Scientist: This site on a TRAM domain-containing protein from Actinomycetes combines an exposed strand, charged side chains and some nonpolar surface. A binder has to pay for every polar group it takes out of water. How does a nanobody manage that?

The target is: MSAVLDGLHPAPGERIADLYAGAGLFTVPLARAVGPEGSVLSVEGAPGTSRDARRNLHGQDHVSIVQGRVDAVLGRWSEPLDAVLLDPPRAGAGKKVVRQIVQARPRAVGYVSCDPASFARDLGYFLAAGWSLDTLRVLDLYPHTHHMESFARLLPPPA

The starting nanobody is: EVQLVESGGGLVQPGGSLRLSCAASGRSISRYPMAWFRQAPGQEREFVAGITALGTVILYADSVRGRFTNSRDNSKNTLYLQMNSLRAEDTAVYYCAASDSARNYLSLDEEEYDYWGQGTLVTVSS

The predicted pose of the binder on its target:
């Protein structure tokens, strides 16, 4: 948990997107970090999971939960984003979602991955857009298994 | 129990404007996400615009971005859709939708909304 927040450095007043947010595992600490002057856009495609996220975020008025496919929600979003966290499924985020993220011009992207192949493919899309891989860490989220998760911080090209 | 009534539809020339209203009764809309959908003849119902409970997130279909404005007046318990620069493809029945409190999140899927108005017809024609 702290490795993701340490890598993304959410700050008071920022507008941050939490894509593929699930039940709000990362949304909760992001909301705390940006505070009431900031906001969190939490996007999840599964209705039952979105309901669980709303329950977990009780009292966090600066969090907006949107149920829908990430590419569909981002296609309907026009506000800038300061930072983006994504935790895509095994198939990855895909070229369209990466393009949408790049177009929102965030200062940093955090990518949580459970599949090296889809991560490498998505990273390729970021690199083709002039972005860079700043850090990559292995996370031990499931110590009873040998499943590996990773966290990558991606940075935009210099202005 | 929420009742939603749309109004403001009508016949308008291309390039014209209309303002749709969705008056709610039985519950305050200030605590719930609300959305506009539309259905053209022979087409499936599609998402047009949505607004979260606090109004901090407003989503628009790509086809209406920049032309439509979704807003809310909590004192009148009414949701509005200002439609400018109307085109023939905007011709449809427009519906206002809200979910119950257990689904207090904005959704792109019509199946996530429990309360629907009867709709108001917008015809864009010369």
């Amino acid at each position: 948990m702290s490795a993701v927040l340490d890598g993304l450095h959410p700050a008071p007043g920022e507008r941050i997107a939490d894509l593929y947010a699930g039940a709000g595992l990362f949304t909760v600490p992001l909301a705390r970090a940006v505070g009431p002057e900031g906001s969190v856009l939490s996007v999840e495609g599964a209705p039952g999971t979105s309901r669980d996220a709303r329950r977990n975020l009780h009292g966090q008025d600066h969090v907006s939960i949107v149920q829908g496919r990430v590419d569909a929600v981002l296609g309907r979003w026009s506000e800038p984003l300061d930072a983006v966290l994504l935790d895509p499924p095994r198939a990855g985020a895909g070229k369209k979602v990466v393009r949408q993220i790049v177009q929102a011009r965030p200062r940093a992207v955090g990518y949580v991955s459970c599949d090296p192949a889809s991560f490498a493919r998505d990273l390729g899309y970021f690199l083709a857009a002039g972005w860079s891989l700043d850090t990559l860490r292995v996370l031990d989220l499931y110590p009873h298994t040998h499943h590996m998760e990773s966290f990558a911080r991606l940075l935009p090209p210099p202005a | 129990e929420v009742q939603l009534v749309e109004s403001g539809g009508g016949l308008v020339q291309p390039g014209g404007s209309l303002r749709l209203s969705c008056a709610a009764s039985g519950r305050s809309i200030s605590r719930y996400p609300m959305a506009w959908f539309r259905q053209a003849p022979g087409q499936e119902r599609e998402f047009v615009a949505g607004i979260t409970a606090l109004g901090t997130v407003i989503l628009y279909a790509d086809s209406v971005r920049g032309r439509f404005t979704n807003s809310r007046d909590n004192s009148k318990n009414t949701l509005y859709l200002q439609m400018n620069s109307l085109r023939a493809e905007d011709t449809a029945v427009y519906y206002c939708a809200a979910s119950d409190s257990a689904r207090n999140y904005l959704s792109l899927d019509e199946e996530e909304y429990d309360y629907w108005g009867q709709g108001t017809l917008v015809t864009v024609s010369s």

Colleague: All the structures and binding effects here are computed predictions, not measurements. At the start, the binder's CDR3 loop lies along the target strand, with Leu106 and Leu108 hydrogen bonding, backbone to backbone, to the stretch from target Ile65 to Gln67. CDR2 and the framework add contacts alongside. Residues are numbered sequentially along each chain, not by an antibody scheme. Each mutant is made from the template, the best design so far, and compared with it.

Scientist: What do L108A and E112L do together in CDR3?

Colleague: Predicted binding is much weaker. In the template, binder Leu108 rests against target Gly68, Ala72, Val73 and Arg76, while binder Glu112 touches target Pro47. The mutant cannot be placed reliably, so its contacts are unknown. Alanine probably covers too little of that largely nonpolar patch, but losing the glutamate may matter too. Neither substitution is kept.

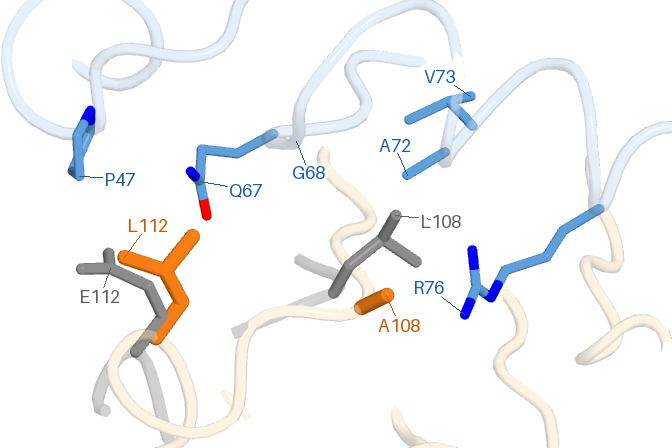
L108A and E112L are laid onto the template's pose, with old side chains gray, new ones orange and target residues, including Pro47, Ala72, Val73 and Arg76, blue. Only one of the repeated predictions is pictured each time, with dashes for its possible hydrogen bonds; only those that persist from model to model count as bonds in the text.

Scientist: And N104F with Y105K, in the same loop?

Colleague: That pair weakens predicted binding, so the template stays. Binder Asn104 has a backbone hydrogen bond to target Arg54, which Phe104 merely leans against. Binder Tyr105 contacts target Ser50, Arg51, Ile65 and Gln67. Lys105 gives up Ser50 and Arg51, but forms a salt bridge with target Glu44 and hydrogen bonds to the target backbone at Ala46 and Gly48. These may not repay the cost of desolvating lysine, though either substitution could be responsible.

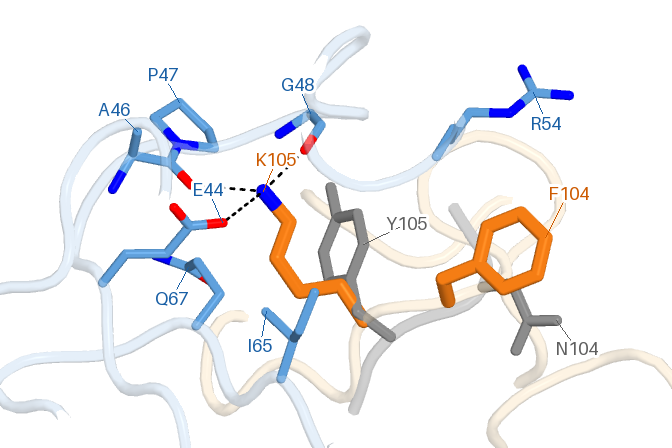
Y105K and N104F are shown with target residues including Glu44, Ala46, Gly48 and Arg54.

Scientist: What about S101R alone?

Colleague: Predicted binding is essentially unchanged, and the substitution is not adopted. Ser101 in CDR3 has no persistent contact, and Arg101 sits near the like charge of target Arg51. Meanwhile binder Arg103 is no longer close to Arg51, so one repulsion may simply replace another.

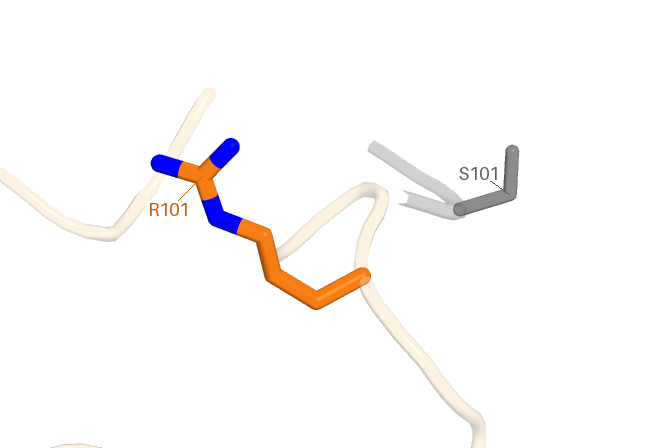
S101R is shown with no target residue near enough to draw.

Scientist: How does L54G in CDR2 fare with Y105W in CDR3?

Colleague: The mutant is predicted to bind more weakly and is set aside. Binder Leu54 touches target Asp61, and glycine removes that side chain. Tryptophan needs more room than binder Tyr105 takes between the target helix and strand. Either could hurt, but there is no dependable model of the complex to tell.

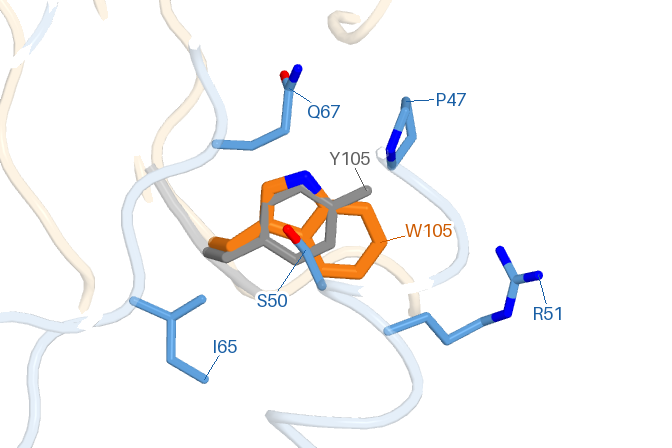
Y105W is shown with target Pro47, Ser50, Arg51, Ile65 and Gln67.

Scientist: What happens with T56D and L106I?

Colleague: Predicted binding becomes far weaker, and the template stands. Thr56 in CDR2 hydrogen bonds to target Ser64, and Leu106 in CDR3 lies against target Val66 while pairing with the strand. The mutant's position is uncertain. Aspartate adds a charge and isoleucine branches closer to the backbone, so either might disturb the fit along the strand.

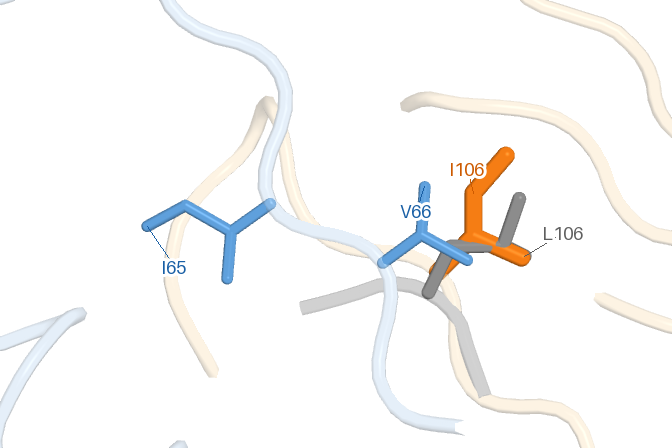
L106I is shown beside target Ile65 and Val66.

Scientist: And L106T by itself?

Colleague: It gives weaker predicted binding, so leucine stays. Binder Thr106 keeps the backbone bonds to target Ile65 and Gln67 and still touches Val66. Nearby contacts shift, with binder Asn104 losing its bond to target Arg54. The contacts at position 106 do not explain the loss, although a smaller, more polar side chain may cover valine less well.

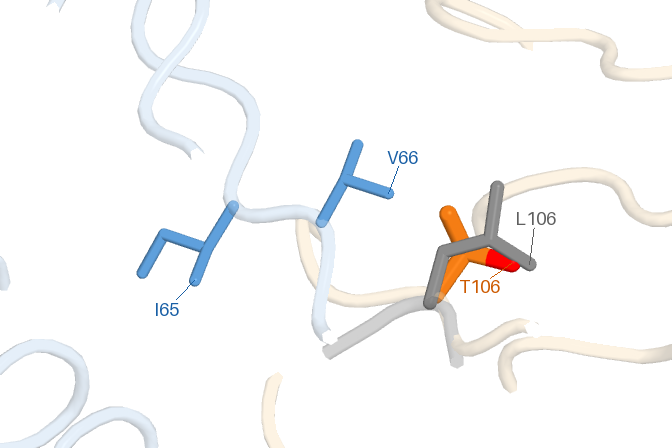
L106T is shown with target Ile65 and Val66.

Scientist: What does Y105D do?

Colleague: Predicted binding is stronger, and this mutant becomes the template. Binder Asp105 gives up the tyrosine's contacts with target Ser50, Arg51 and Gln67. It forms a salt bridge with target Arg54 and a hydrogen bond to the backbone of Ile65, which it still touches. Binder Asn104 also gains bonds to the target backbone at Asp61 and Val63. A short acidic side chain seems to suit this spot beside an arginine, enough to outweigh lost CDR2 contacts with target Ser64 and Val66.

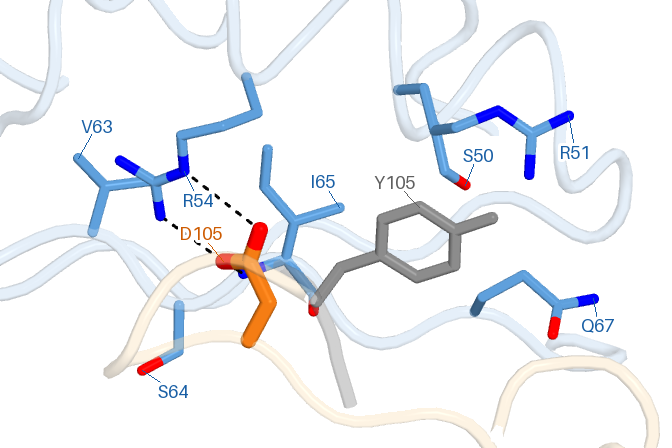
Y105D is shown with target residues including Ser50, Arg51, Arg54 and Ile65.

Scientist: How about I58V in CDR2 with S107F in CDR3?

Colleague: Together they make predicted binding much weaker, and both are dropped. Binder Ile58 only grazes target Arg76, whereas binder Ser107 sits against target Gln67 and hydrogen bonds to it. Phenylalanine has no hydroxyl and is far bulkier, which makes it a suspect, but this pair yields no trustworthy structure and does not separate the effects.

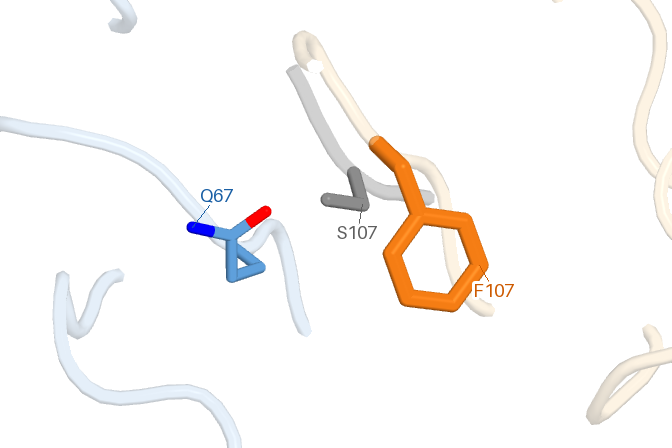
S107F is shown next to target Gln67.

Scientist: What about S107L on its own?

Colleague: Again predicted binding is far weaker, so serine remains. The mutant has no well-defined placement, but here the loss belongs to binder position 107 alone. Both leucine and phenylalanine fit the inference that the space beside target Gln67 calls for a small residue that can hydrogen bond.

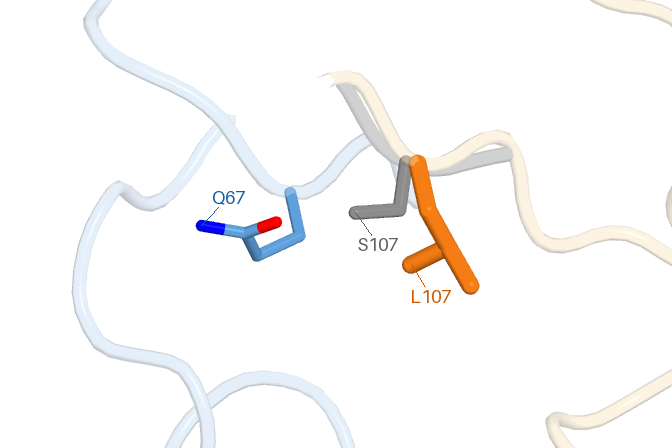
S107L is shown with target Gln67.

Scientist: What comes of combining S101R and A102E?

Colleague: Stronger predicted binding, and both enter the template. Where binder Ser101 has no lasting contact, Arg101 hydrogen bonds to target Ser50 and lies against Gln67 and Arg51, despite the latter's like charge. Binder Glu102 touches target Arg54, as alanine does, without a salt bridge. Since S101R alone makes no difference in the starting design, the gain may come from Glu102 near this basic helix, or from the acidic loop residues helping to accommodate Arg101.

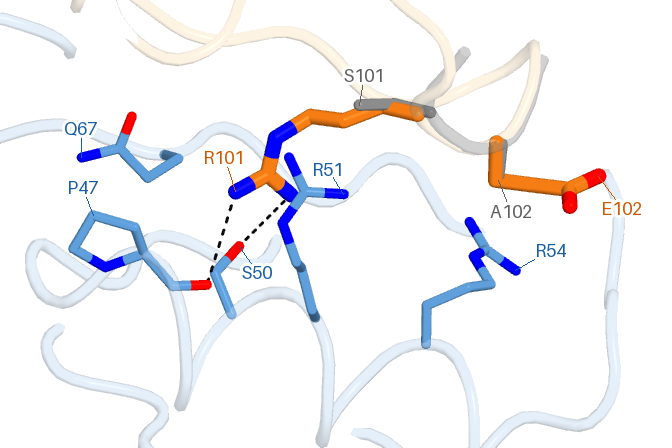
S101R and A102E are shown with target Pro47, Ser50, Arg51, Arg54 and Gln67.

Scientist: And D105T in that template?

Colleague: Binding is predicted to be much weaker, so aspartate is retained. No reliable complex emerges, but neutral threonine cannot reproduce the salt bridge from binder Asp105 to target Arg54. Shape may count as well, since the starting design does settle on the target with a neutral tyrosine here.

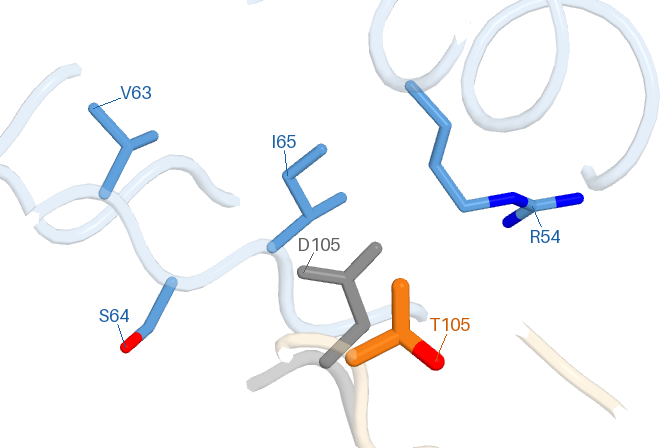
D105T is shown with target Arg54, Val63, Ser64 and Ile65.

Scientist: What is the effect of R101S with E111R, both in CDR3?

Colleague: The mutant has far weaker predicted binding and is discarded. Returning binder position 101 to serine removes its contacts with target Ser50, Arg51 and Gln67, and binder Asp109 also lets go of Gln67. Binder position 111 makes no regular contact with either side chain, yet reversing its charge could be unfavorable near an arginine-rich site. The share of each substitution is unresolved.

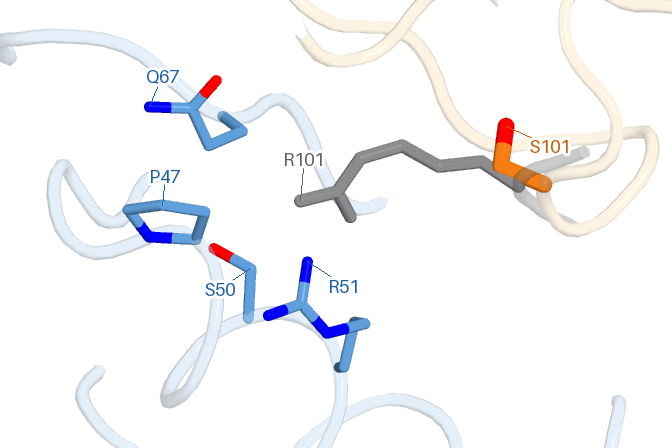
R101S is shown with target Pro47, Ser50, Arg51 and Gln67.

Scientist: How do R101N and D105N fare?

Colleague: They weaken predicted binding greatly, leaving the template as it is. The new contacts cannot be assigned. Binder Asn105 resembles aspartate in shape but lacks the charge that pairs with target Arg54, and binder Asn101 may be too short to reach target Ser50. This agrees with a role for charge at 105 without isolating it.

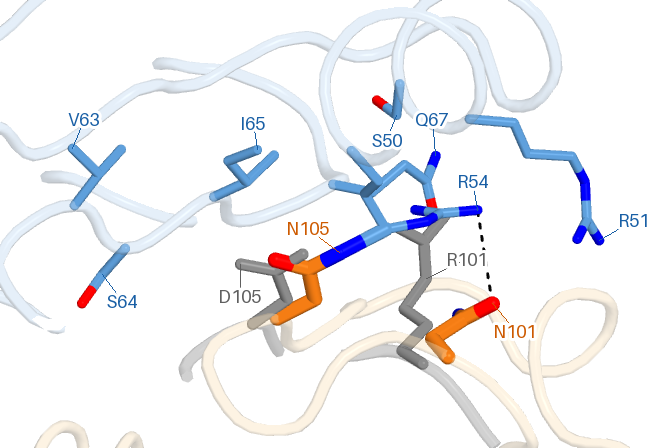
D105N and R101N are shown with target residues including Ser50, Arg51, Arg54 and Ile65.

Scientist: What about I58L in CDR2?

Colleague: Predicted binding is stronger, and Leu58 joins the template. Like isoleucine, it only brushes target Arg76, so the contacts do not explain the gain.

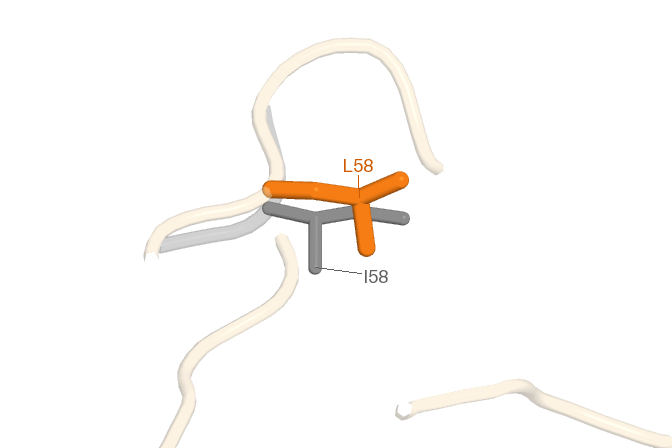
I58L is shown with no target residue within drawing distance.

Scientist: What does R103G do in CDR3?

Colleague: It leaves predicted binding much weaker, so arginine is kept. In this template binder Arg103 forms a salt bridge with target Asp61. Glycine cannot make that bridge and may also loosen the loop, though the mutant's arrangement on the target is too uncertain to confirm this.

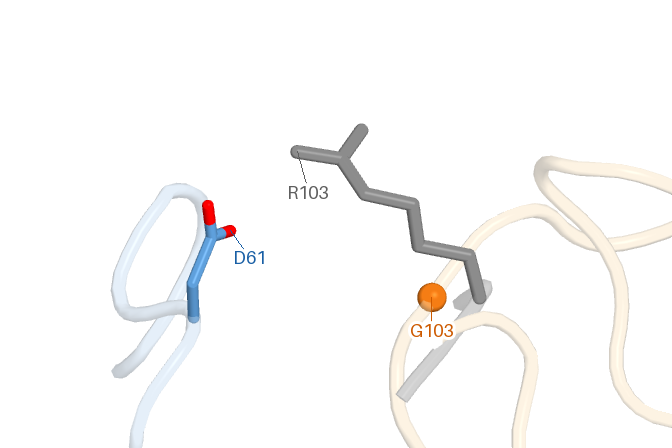
R103G is shown with target Asp61.

Scientist: And L59F with L106H?

Colleague: Far weaker predicted binding results, and neither is carried forward. Leu59 in CDR2 nestles against target Arg76 and Trp77, while binder Leu106 pairs with the backbone of target Ile65 and Gln67. Phenylalanine might crowd its neighbors, or histidine might unsettle the pairing. Without a credible pose, both remain possible.

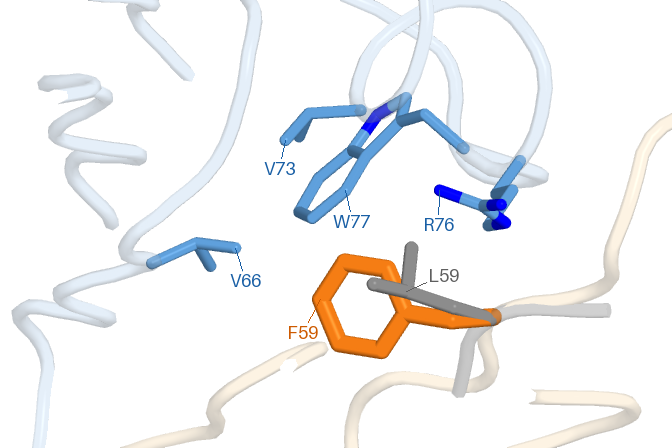
L59F is shown with target Val66, Val73, Arg76 and Trp77.

Scientist: Which design is best overall?

Colleague: The one carrying I58L, S101R, A102E and Y105D. Its predicted binding is much stronger than the starting nanobody's, and its interface is modelled with confidence.

Its sequence is: EVQLVESGGGLVQPGGSLRLSCAASGRSISRYPMAWFRQAPGQEREFVAGITALGTVLLYADSVRGRFTNSRDNSKNTLYLQMNSLRAEDTAVYYCAASDRERNDLSLDEEEYDYWGQGTLVTVSS

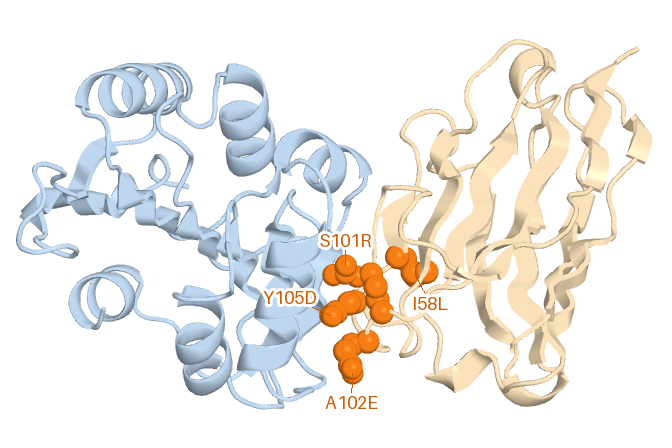
The whole final complex is shown with the target pale blue, the binder pale orange and the side chains that differ from the start as orange spheres.

Scientist: So what does this target want from a binder?

Colleague: The predictions favor a CDR3 whose backbone pairs with target Ile65 and Gln67. In that stretch of the binder they favor leucine at 106, a small hydrogen-bonding serine at 107, and leucine at 108 to cover target Ala72 and Val73. Binder Leu59 adds contact with target Arg76 and Trp77, although the evidence for 59 and 108 comes only from paired substitutions.

Around that core they favor matched charges: binder Asp105 facing target Arg54, binder Arg103 facing target Asp61, and, in the final model, binder Glu112 facing target Arg51. Binder Arg101 and Glu102 are favored as a pair, and Leu58 for no evident contact. The predictions argue against bulky nonpolar residues at binder position 107, threonine at 106, glycine at 103 and giving up the carboxylate at 105.